# A minibinder against a Bradyrhizobium DUF1376 protein

A tryptophan near the N terminus marks this site on the DUF1376 domain-containing protein from Bradyrhizobium. It leads into a short strand, beside a group of helices. All structures and outcomes here were computed, and none was measured.

Target: MVKLPWFPIHVGDYLADTGHLSPAQHGAYMLLLLHSWKTGALADDDEQLANITRMTADEWRANRATLLRFFHKDCNEGWRSARLEHERQRAQETSQRRSLAGSKGGTKSAMNRLLKK

Starting 92-residue binder: GDDDVVISMPMKRPFDDDDDTNIKIKIKMPDGDTIYVPPGDVTDEEEYKKEFAKDIDKALKKLEKLAKKGKISPEAYLLIRSILTYLKKNFN

A model of the two together, with the target as the first chain:
Amino acid sequence: MVKLPWFPIHVGDYLADTGHLSPAQHGAYMLLLLHSWKTGALADDDEQLANITRMTADEWRANRATLLRFFHKDCNEGWRSARLEHERQRAQETSQRRSLAGSKGGTKSAMNRLLKK
Amino acid sequence: GDDDVVISMPMKRPFDDDDDTNIKIKIKMPDGDTIYVPPGDVTDEEEYKKEFAKDIDKALKKLEKLAKKGKISPEAYLLIRSILTYLKKNFN
């Protein structure tokens, strides 16, 4: 069973880059990261983004420039986080290395479990 | 660094069909302790909400203690508190 890799947010570094954000903006940014994590990208749709961030439409429009600075727009009108893309690639490389090592060590054990029945 | 708090989110969704209810966070403290929010394989939505809120409160309490010990700055503690409190409200 492959354990899901966790996407880390180093809160000290994160907060140092976001010290200008209000408490509501910090929460909104975290929600954007969580949804971008689930979907790969955020839709470029103000109504959807306002819902994700728990902001009214007017609040979102007032804050979108500040919050979307942490994202870059895809050519397909979605917003992607370079931080999340980097972490996905790092997790892919780590999982591939662990899978290769586990395959050498774990293949025999898994075969034994299947065959002993 | 040494006084970092790390909030980790899963890279893959736990449930492909349920994209708004099952946020899982791992909070790594500067002393090496880790608090999972919520822990394990909570599948019941009411239990998820209770465990999420309870584990956020545990993390906040530990963060406060670490701030008093000088392990994290008071400014960092207040900002992390703001984030976790906001998340707790949105999942309660």
């Amino acid at each position: 069973m492959v354990k899901l890799p966790w996407f880390p947010i180093h809160v000290g570094d994160y907060l140092a880059d976001t010290g200008h954000l209000s408490p509501a903006q910090h929460g909104a940014y975290m929600l954007l990261l969580l949804h971008s994590w689930k979907t790969g990208a955020l839709a470029d749709d103000d109504e959807q983004l306002a819902n994700i961030t728990r902001m009214t439409a007017d609040e979102w429009r007032a804050n979108r420039a500040t919050l979307l600075r942490f994202f870059h727009k895809d050519c397909n009108e979605g917003w992607r986080s370079a931080r999340l893309e980097h972490e996905r690639q790092r997790a892919q490389e780590t999982s591939q290395r662990r899978s290769l090592a586990g395959s050498k060590g774990g293949t025999k054990s898994a075969m034994n479990r299947l065959l002993k029945k | 660094g040494d006084d970092d708090v790390v909030i980790s989110m899963p890279m893959k969704r736990p449930f492909d069909d349920d994209d708004d209810t099952n946020i899982k966070i791992k909070i790594k403290m500067p002393d090496g302790d880790t608090i999972y929010v919520p822990p394990g394989d909570v599948t019941d939505e009411e239990e998820y909400k209770k465990e999420f809120a309870k584990d956020i409160d545990k993390a906040l309490k530990k963060l406060e203690k670490l701030a008093k010990k000088g392990k994290i700055s008071p400014e960092a503690y207040l900002l992390i508190r703001s984030i976790l409190t906001y998340l707790k409200k949105n999942f309660n």

In the starting model, the binder's first strand paired with the target's strand, just past target W6, while its second helix lay across the target's helices. Each trial altered the best design so far, called the template.

## The paired strand and its surroundings

The first trial combined I7H and R13S. Binder I7 shared backbone hydrogen bonding with target I9 and rested against target V11, while binder R13 had no lasting contact. With both replacements, predicted recognition deteriorated, and no reliable pose emerged. Losing a strand-friendly hydrophobic side chain was the likelier cause, though R13S could have contributed.

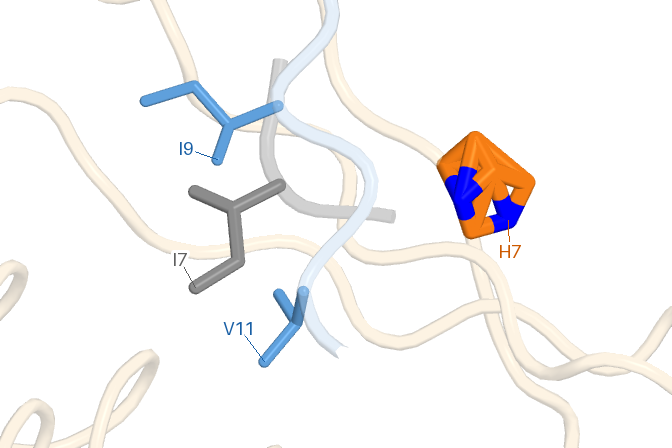
I7H laid onto the template's pose near target I9 and V11, with the old side chain gray, the new one orange and target residues blue. Each close-up shows one of several predicted models, with close polar atoms joined by dashes; the text follows the consensus of the predictions, so the two can differ.

S8Y replaced a strand serine that touched target W6. With tyrosine present, the binder's modelled hold tightened, and this became the template. The ring met both W6 and P8 of the target, probably covering nonpolar surface beyond serine's reach.

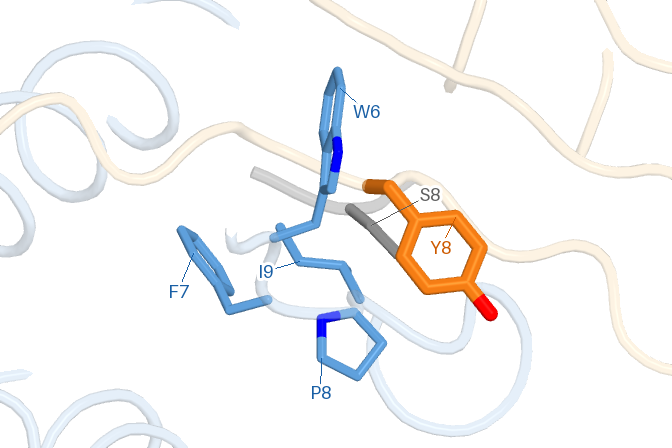
S8Y beside target W6, F7, P8 and I9.

P10K changed another strand residue lying against target W6. The predicted effect was much stronger binding, and the replacement was kept. Lysine still touched W6, while binder M11 traded target W37 for L34. Proline lacks a backbone NH and fits sheets poorly, so the gain may have come from a more regular strand.

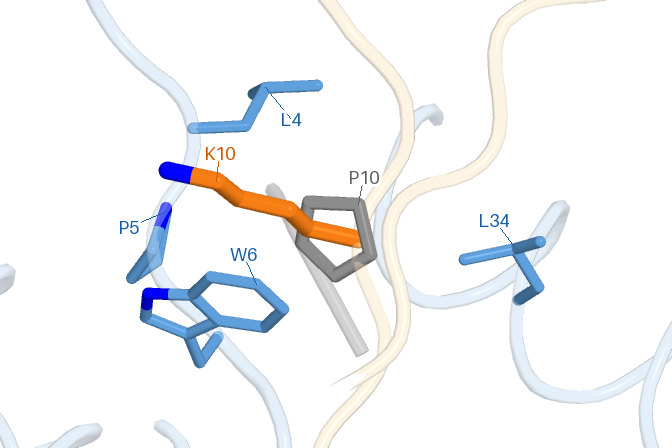
P10K with target L4, P5, W6 and L34.

K24H altered the binder's second strand, where the lysine also leaned on target W6. With histidine in place, the binder matched the template in prediction and was not adopted. Histidine kept that contact, apparently serving as well as lysine, although binder M11 lost touch with target K38.

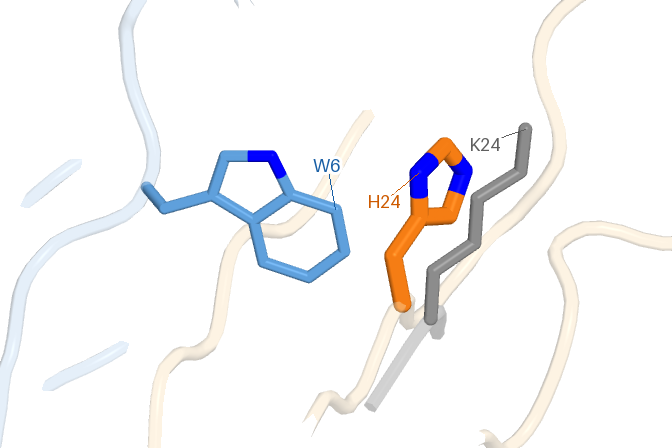
K24H next to target W6.

M9Q replaced a methionine that paired through its backbone with target F7 and nestled among target F7, M30 and L34. Compared with the template, it produced far looser predicted binding, and the model could not place the binder with confidence. Glutamine is similar in length, but its amide probably found no partner in this greasy pocket.

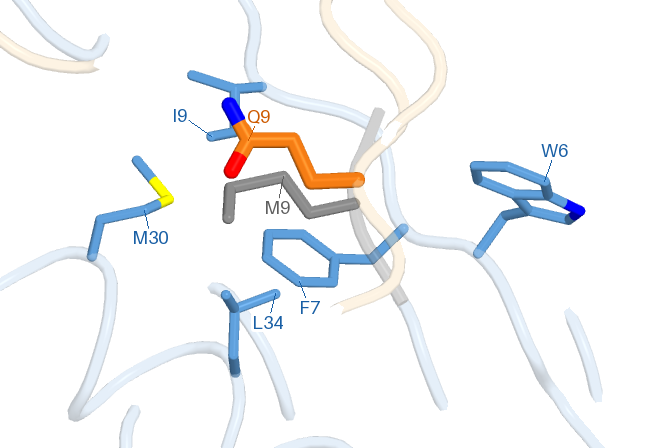
M9Q with target F7, I9, M30 and L34.

## The helical face and the edges of the sheet

Y86I and N90W came together on the binder's second helix. Y86 had covered target A24, G27, A28 and L31 and hydrogen-bonded to the backbone of target T53; N90 had touched and hydrogen-bonded to target R54. For predicted binding, the pair was strongly detrimental. Isoleucine reached only G27. Tryptophan kept R54 and added L31, but binder L87 and F91 both lost L31. The repacking may have been costly, though neither replacement could be blamed alone.

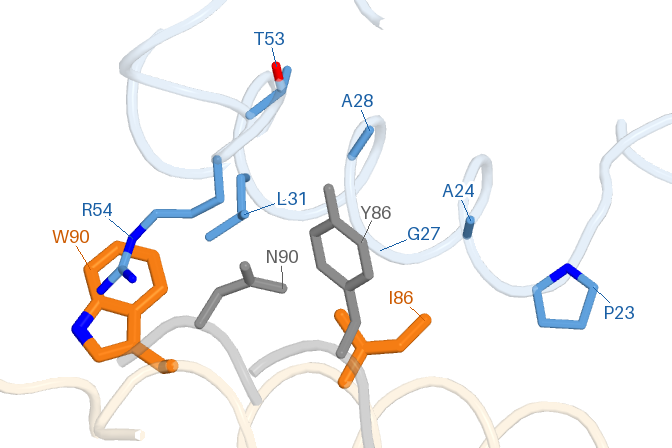
Y86I and N90W facing target A24, G27, A28, L31, T53 and R54.

V6N and M11E flanked the paired strand, where binder V6 touched target P8 and H10, and binder M11 touched target L34 and K38. With both made, predicted recognition continued essentially unaltered, and the template stayed. Asparagine hydrogen-bonded to H10 and glutamate formed a salt bridge with K38, perhaps offsetting the lost packing on P8 and L34.

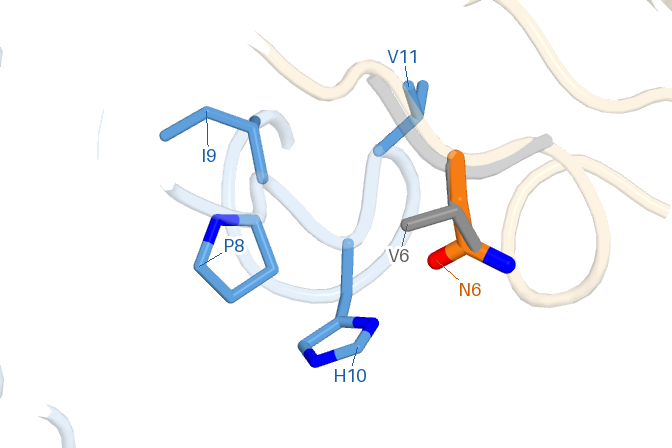
V6N near target P8, I9, H10 and V11.

The next trial paired L79D with F91W. Binder L79 sat against target V11, Y14, L15 and H26, and binder F91 against target L31 and R54. The modelled hold stayed about the same, so neither was kept. Aspartate retained L15 and hydrogen-bonded to H26, while tryptophan only grazed R54. Binder D2, I80 and S82 picked up target L15, V11 and H26 respectively, which may have compensated.

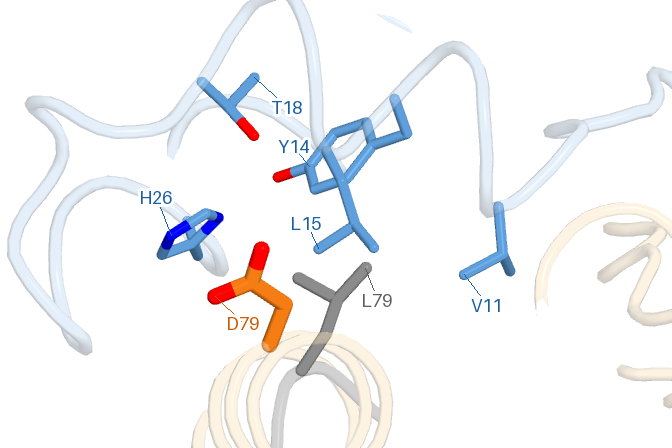
L79D among target V11, Y14, L15 and H26.

Y86L alone replaced the tyrosine spanning target A24 to L31 and bonding to target T53. The computed effect was much weaker binding. Leucine touched only G27, and binder I23, S82 and L87 lost target L34, P23 and L31 respectively. Binder D4 also came near the like charge of target D13. Leucine seemed to disturb the fit well beyond its own position.

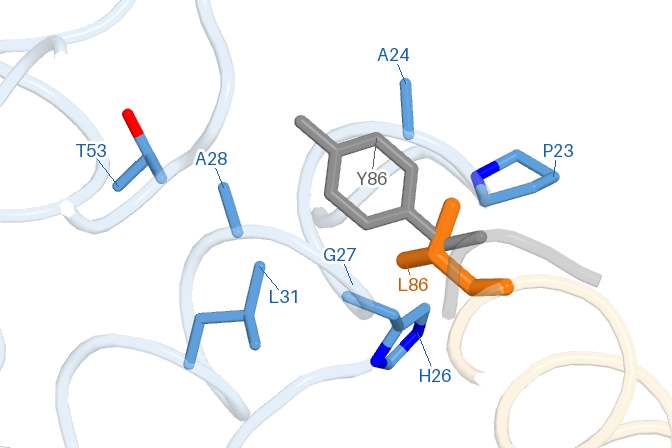
Y86L opposite target A24, G27, A28, L31 and T53.

K26I and Y86G changed a binder lysine resting on target W6 and that same helical tyrosine. With both in place, the binder roughly matched the template in prediction and was set aside. Isoleucine kept W6, and glycine merely brushed target P23, A24 and G27. Binder P14 and F15 newly met target P5, and binder D16 hydrogen-bonded to target K38. These gains may have compensated, or glycine may allow a fit that leucine obstructs; the contacts did not settle it.

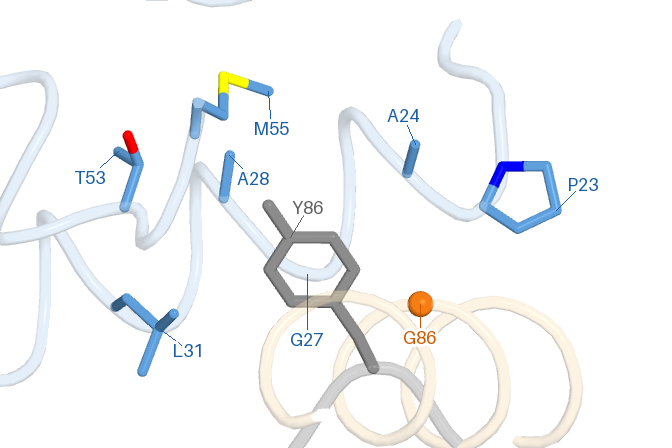
Y86G with target P23, A24, G27 and L31.

D4E accompanied Y86T. Binder D4 had touched target V11 and hydrogen-bonded to the backbone of target V11 and G12, while Y86 made its usual helical contacts. Against the template, the pair produced far looser predicted binding. Glutamate held no persistent contact. Threonine touched target A24 and G27 and hydrogen-bonded to the backbone of target P23, but missed L31 and T53. Either replacement could have been responsible, although threonine fitted the pattern of medium-sized side chains faring badly at binder position 86.

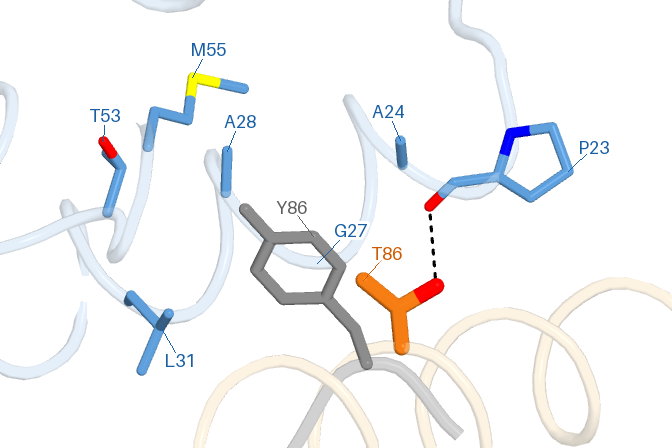
Y86T with target P23, A24, G27, L31 and T53.

## Both faces of the sheet

K26M revisited the second-strand lysine lying on target W6. For predicted binding it was neutral, and the template stood. Methionine kept W6 and also reached target M111, suggesting that this contact needed no positive charge.

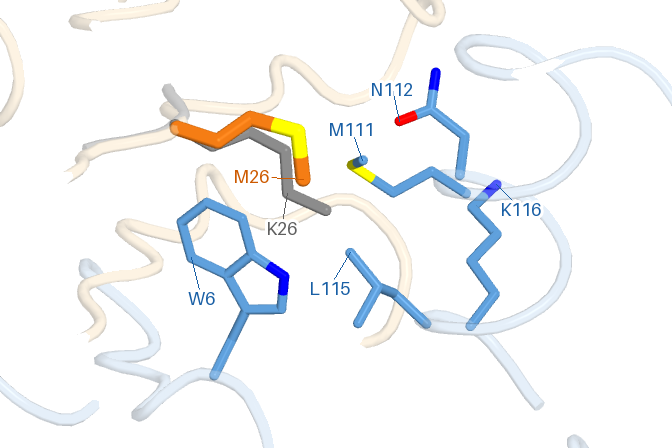
K26M with target W6 and M111.

I7E replaced the binder isoleucine that paired with target I9 and lay against target V11. With this replacement, predicted recognition deteriorated sharply, leaving no trustworthy pose. Like histidine earlier, glutamate put a polar group against a nonpolar patch, which probably undermined the strand pairing.

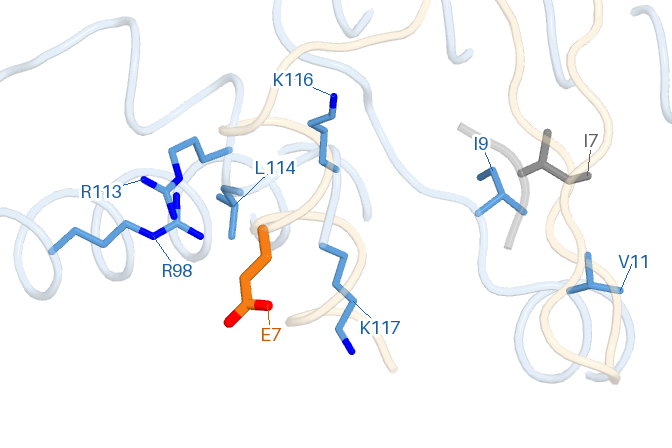
I7E laid onto the template's pose near target I9 and V11.

## The second helix and the rim

D33S was combined with L87F. Binder D33, in the third strand, had no regular target contact, and binder L87 touched target L31. The modelled hold tightened, and both replacements entered the template. Serine stayed clear of the target, while phenylalanine covered target M30 as well as L31. Fuller hydrophobic packing was the plausible reason, although L87F was never tried alone.

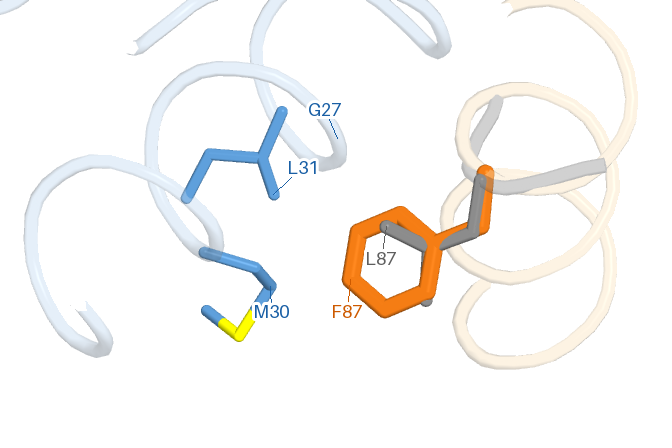
L87F against target G27, M30 and L31.

V6I and K12E changed the binder valine over target P8 and H10 and a loop lysine that skimmed target L4. Binding was expected to be neither stronger nor weaker, and the pair was dropped. Isoleucine reproduced valine's contacts and glutamate made no stable ones, so little seemed to have changed at the interface.

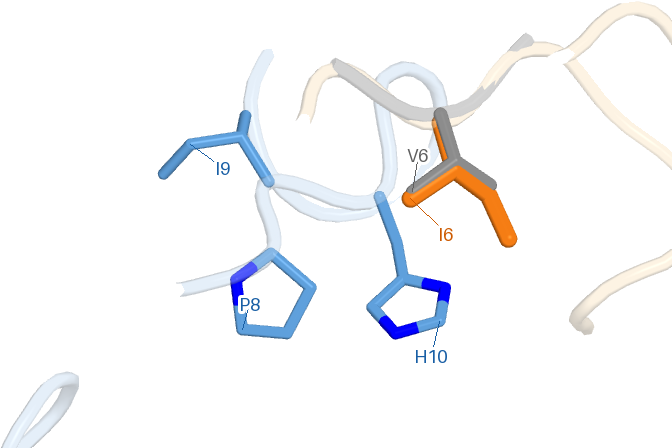
V6I over target P8, I9 and H10.

K26V came with N90K, at binder positions touching target W6 and R54 respectively. With both in place, the binder matched the template in prediction and did not displace it. Valine met target W6 and M111, and lysine lay along R54 and hydrogen-bonded to its backbone. Both positions apparently accepted quite different side chains.

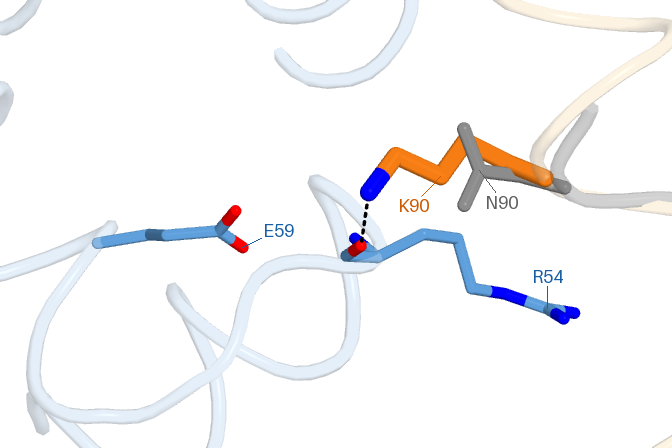
N90K near target R54 and E59.

D3H and V6T altered a binder loop aspartate with no settled contact and the valine over target P8 and H10. Compared with the template, they produced equivalent predicted binding and were not retained. Histidine found no steady partner, and threonine kept P8 but lost H10, suggesting again that binder position 6 was permissive.

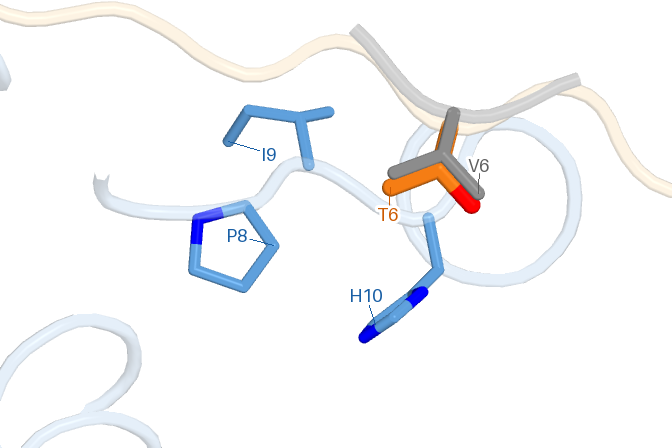
V6T beside target P8, I9 and H10.

## The whole interface

The best design carried S8Y, P10K, D33S and L87F. It was predicted to bind far better than the start, with a confidently modelled interface.

Final binder: GDDDVVIYMKMKRPFDDDDDTNIKIKIKMPDGSTIYVPPGDVTDEEEYKKEFAKDIDKALKKLEKLAKKGKISPEAYLLIRSILTYFKKNFN

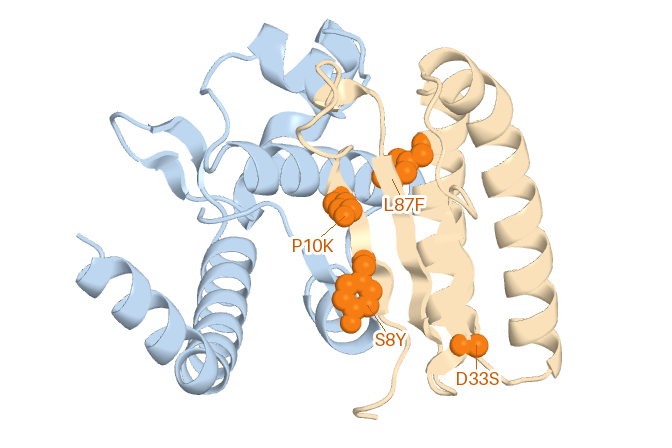
The final complex, with the target pale blue, the binder pale orange and the side chains that differ from the start as orange spheres.

The predictions favored a binder strand paired with the target's backbone from F7 to V11, with hydrophobic side chains at binder I7 and M9 facing target V11, F7, M30 and L34. Polar replacements there were ones to avoid. Over target W6 and P8, the predictions preferred tyrosine to serine at binder position 8, and lysine to proline at position 10.

On the binder's helix, they favored phenylalanine at 87 against target M30 and L31, at least alongside D33S. Tyrosine was the safest choice at 86: leucine fared badly, as did pairs containing isoleucine or threonine, while glycine broke even in its one pairing with K26I. Binder positions 6, 24 and 26 tolerated variety, and new polar contacts from positions 6, 11 and 79 brought no net predicted gain in the combinations tried.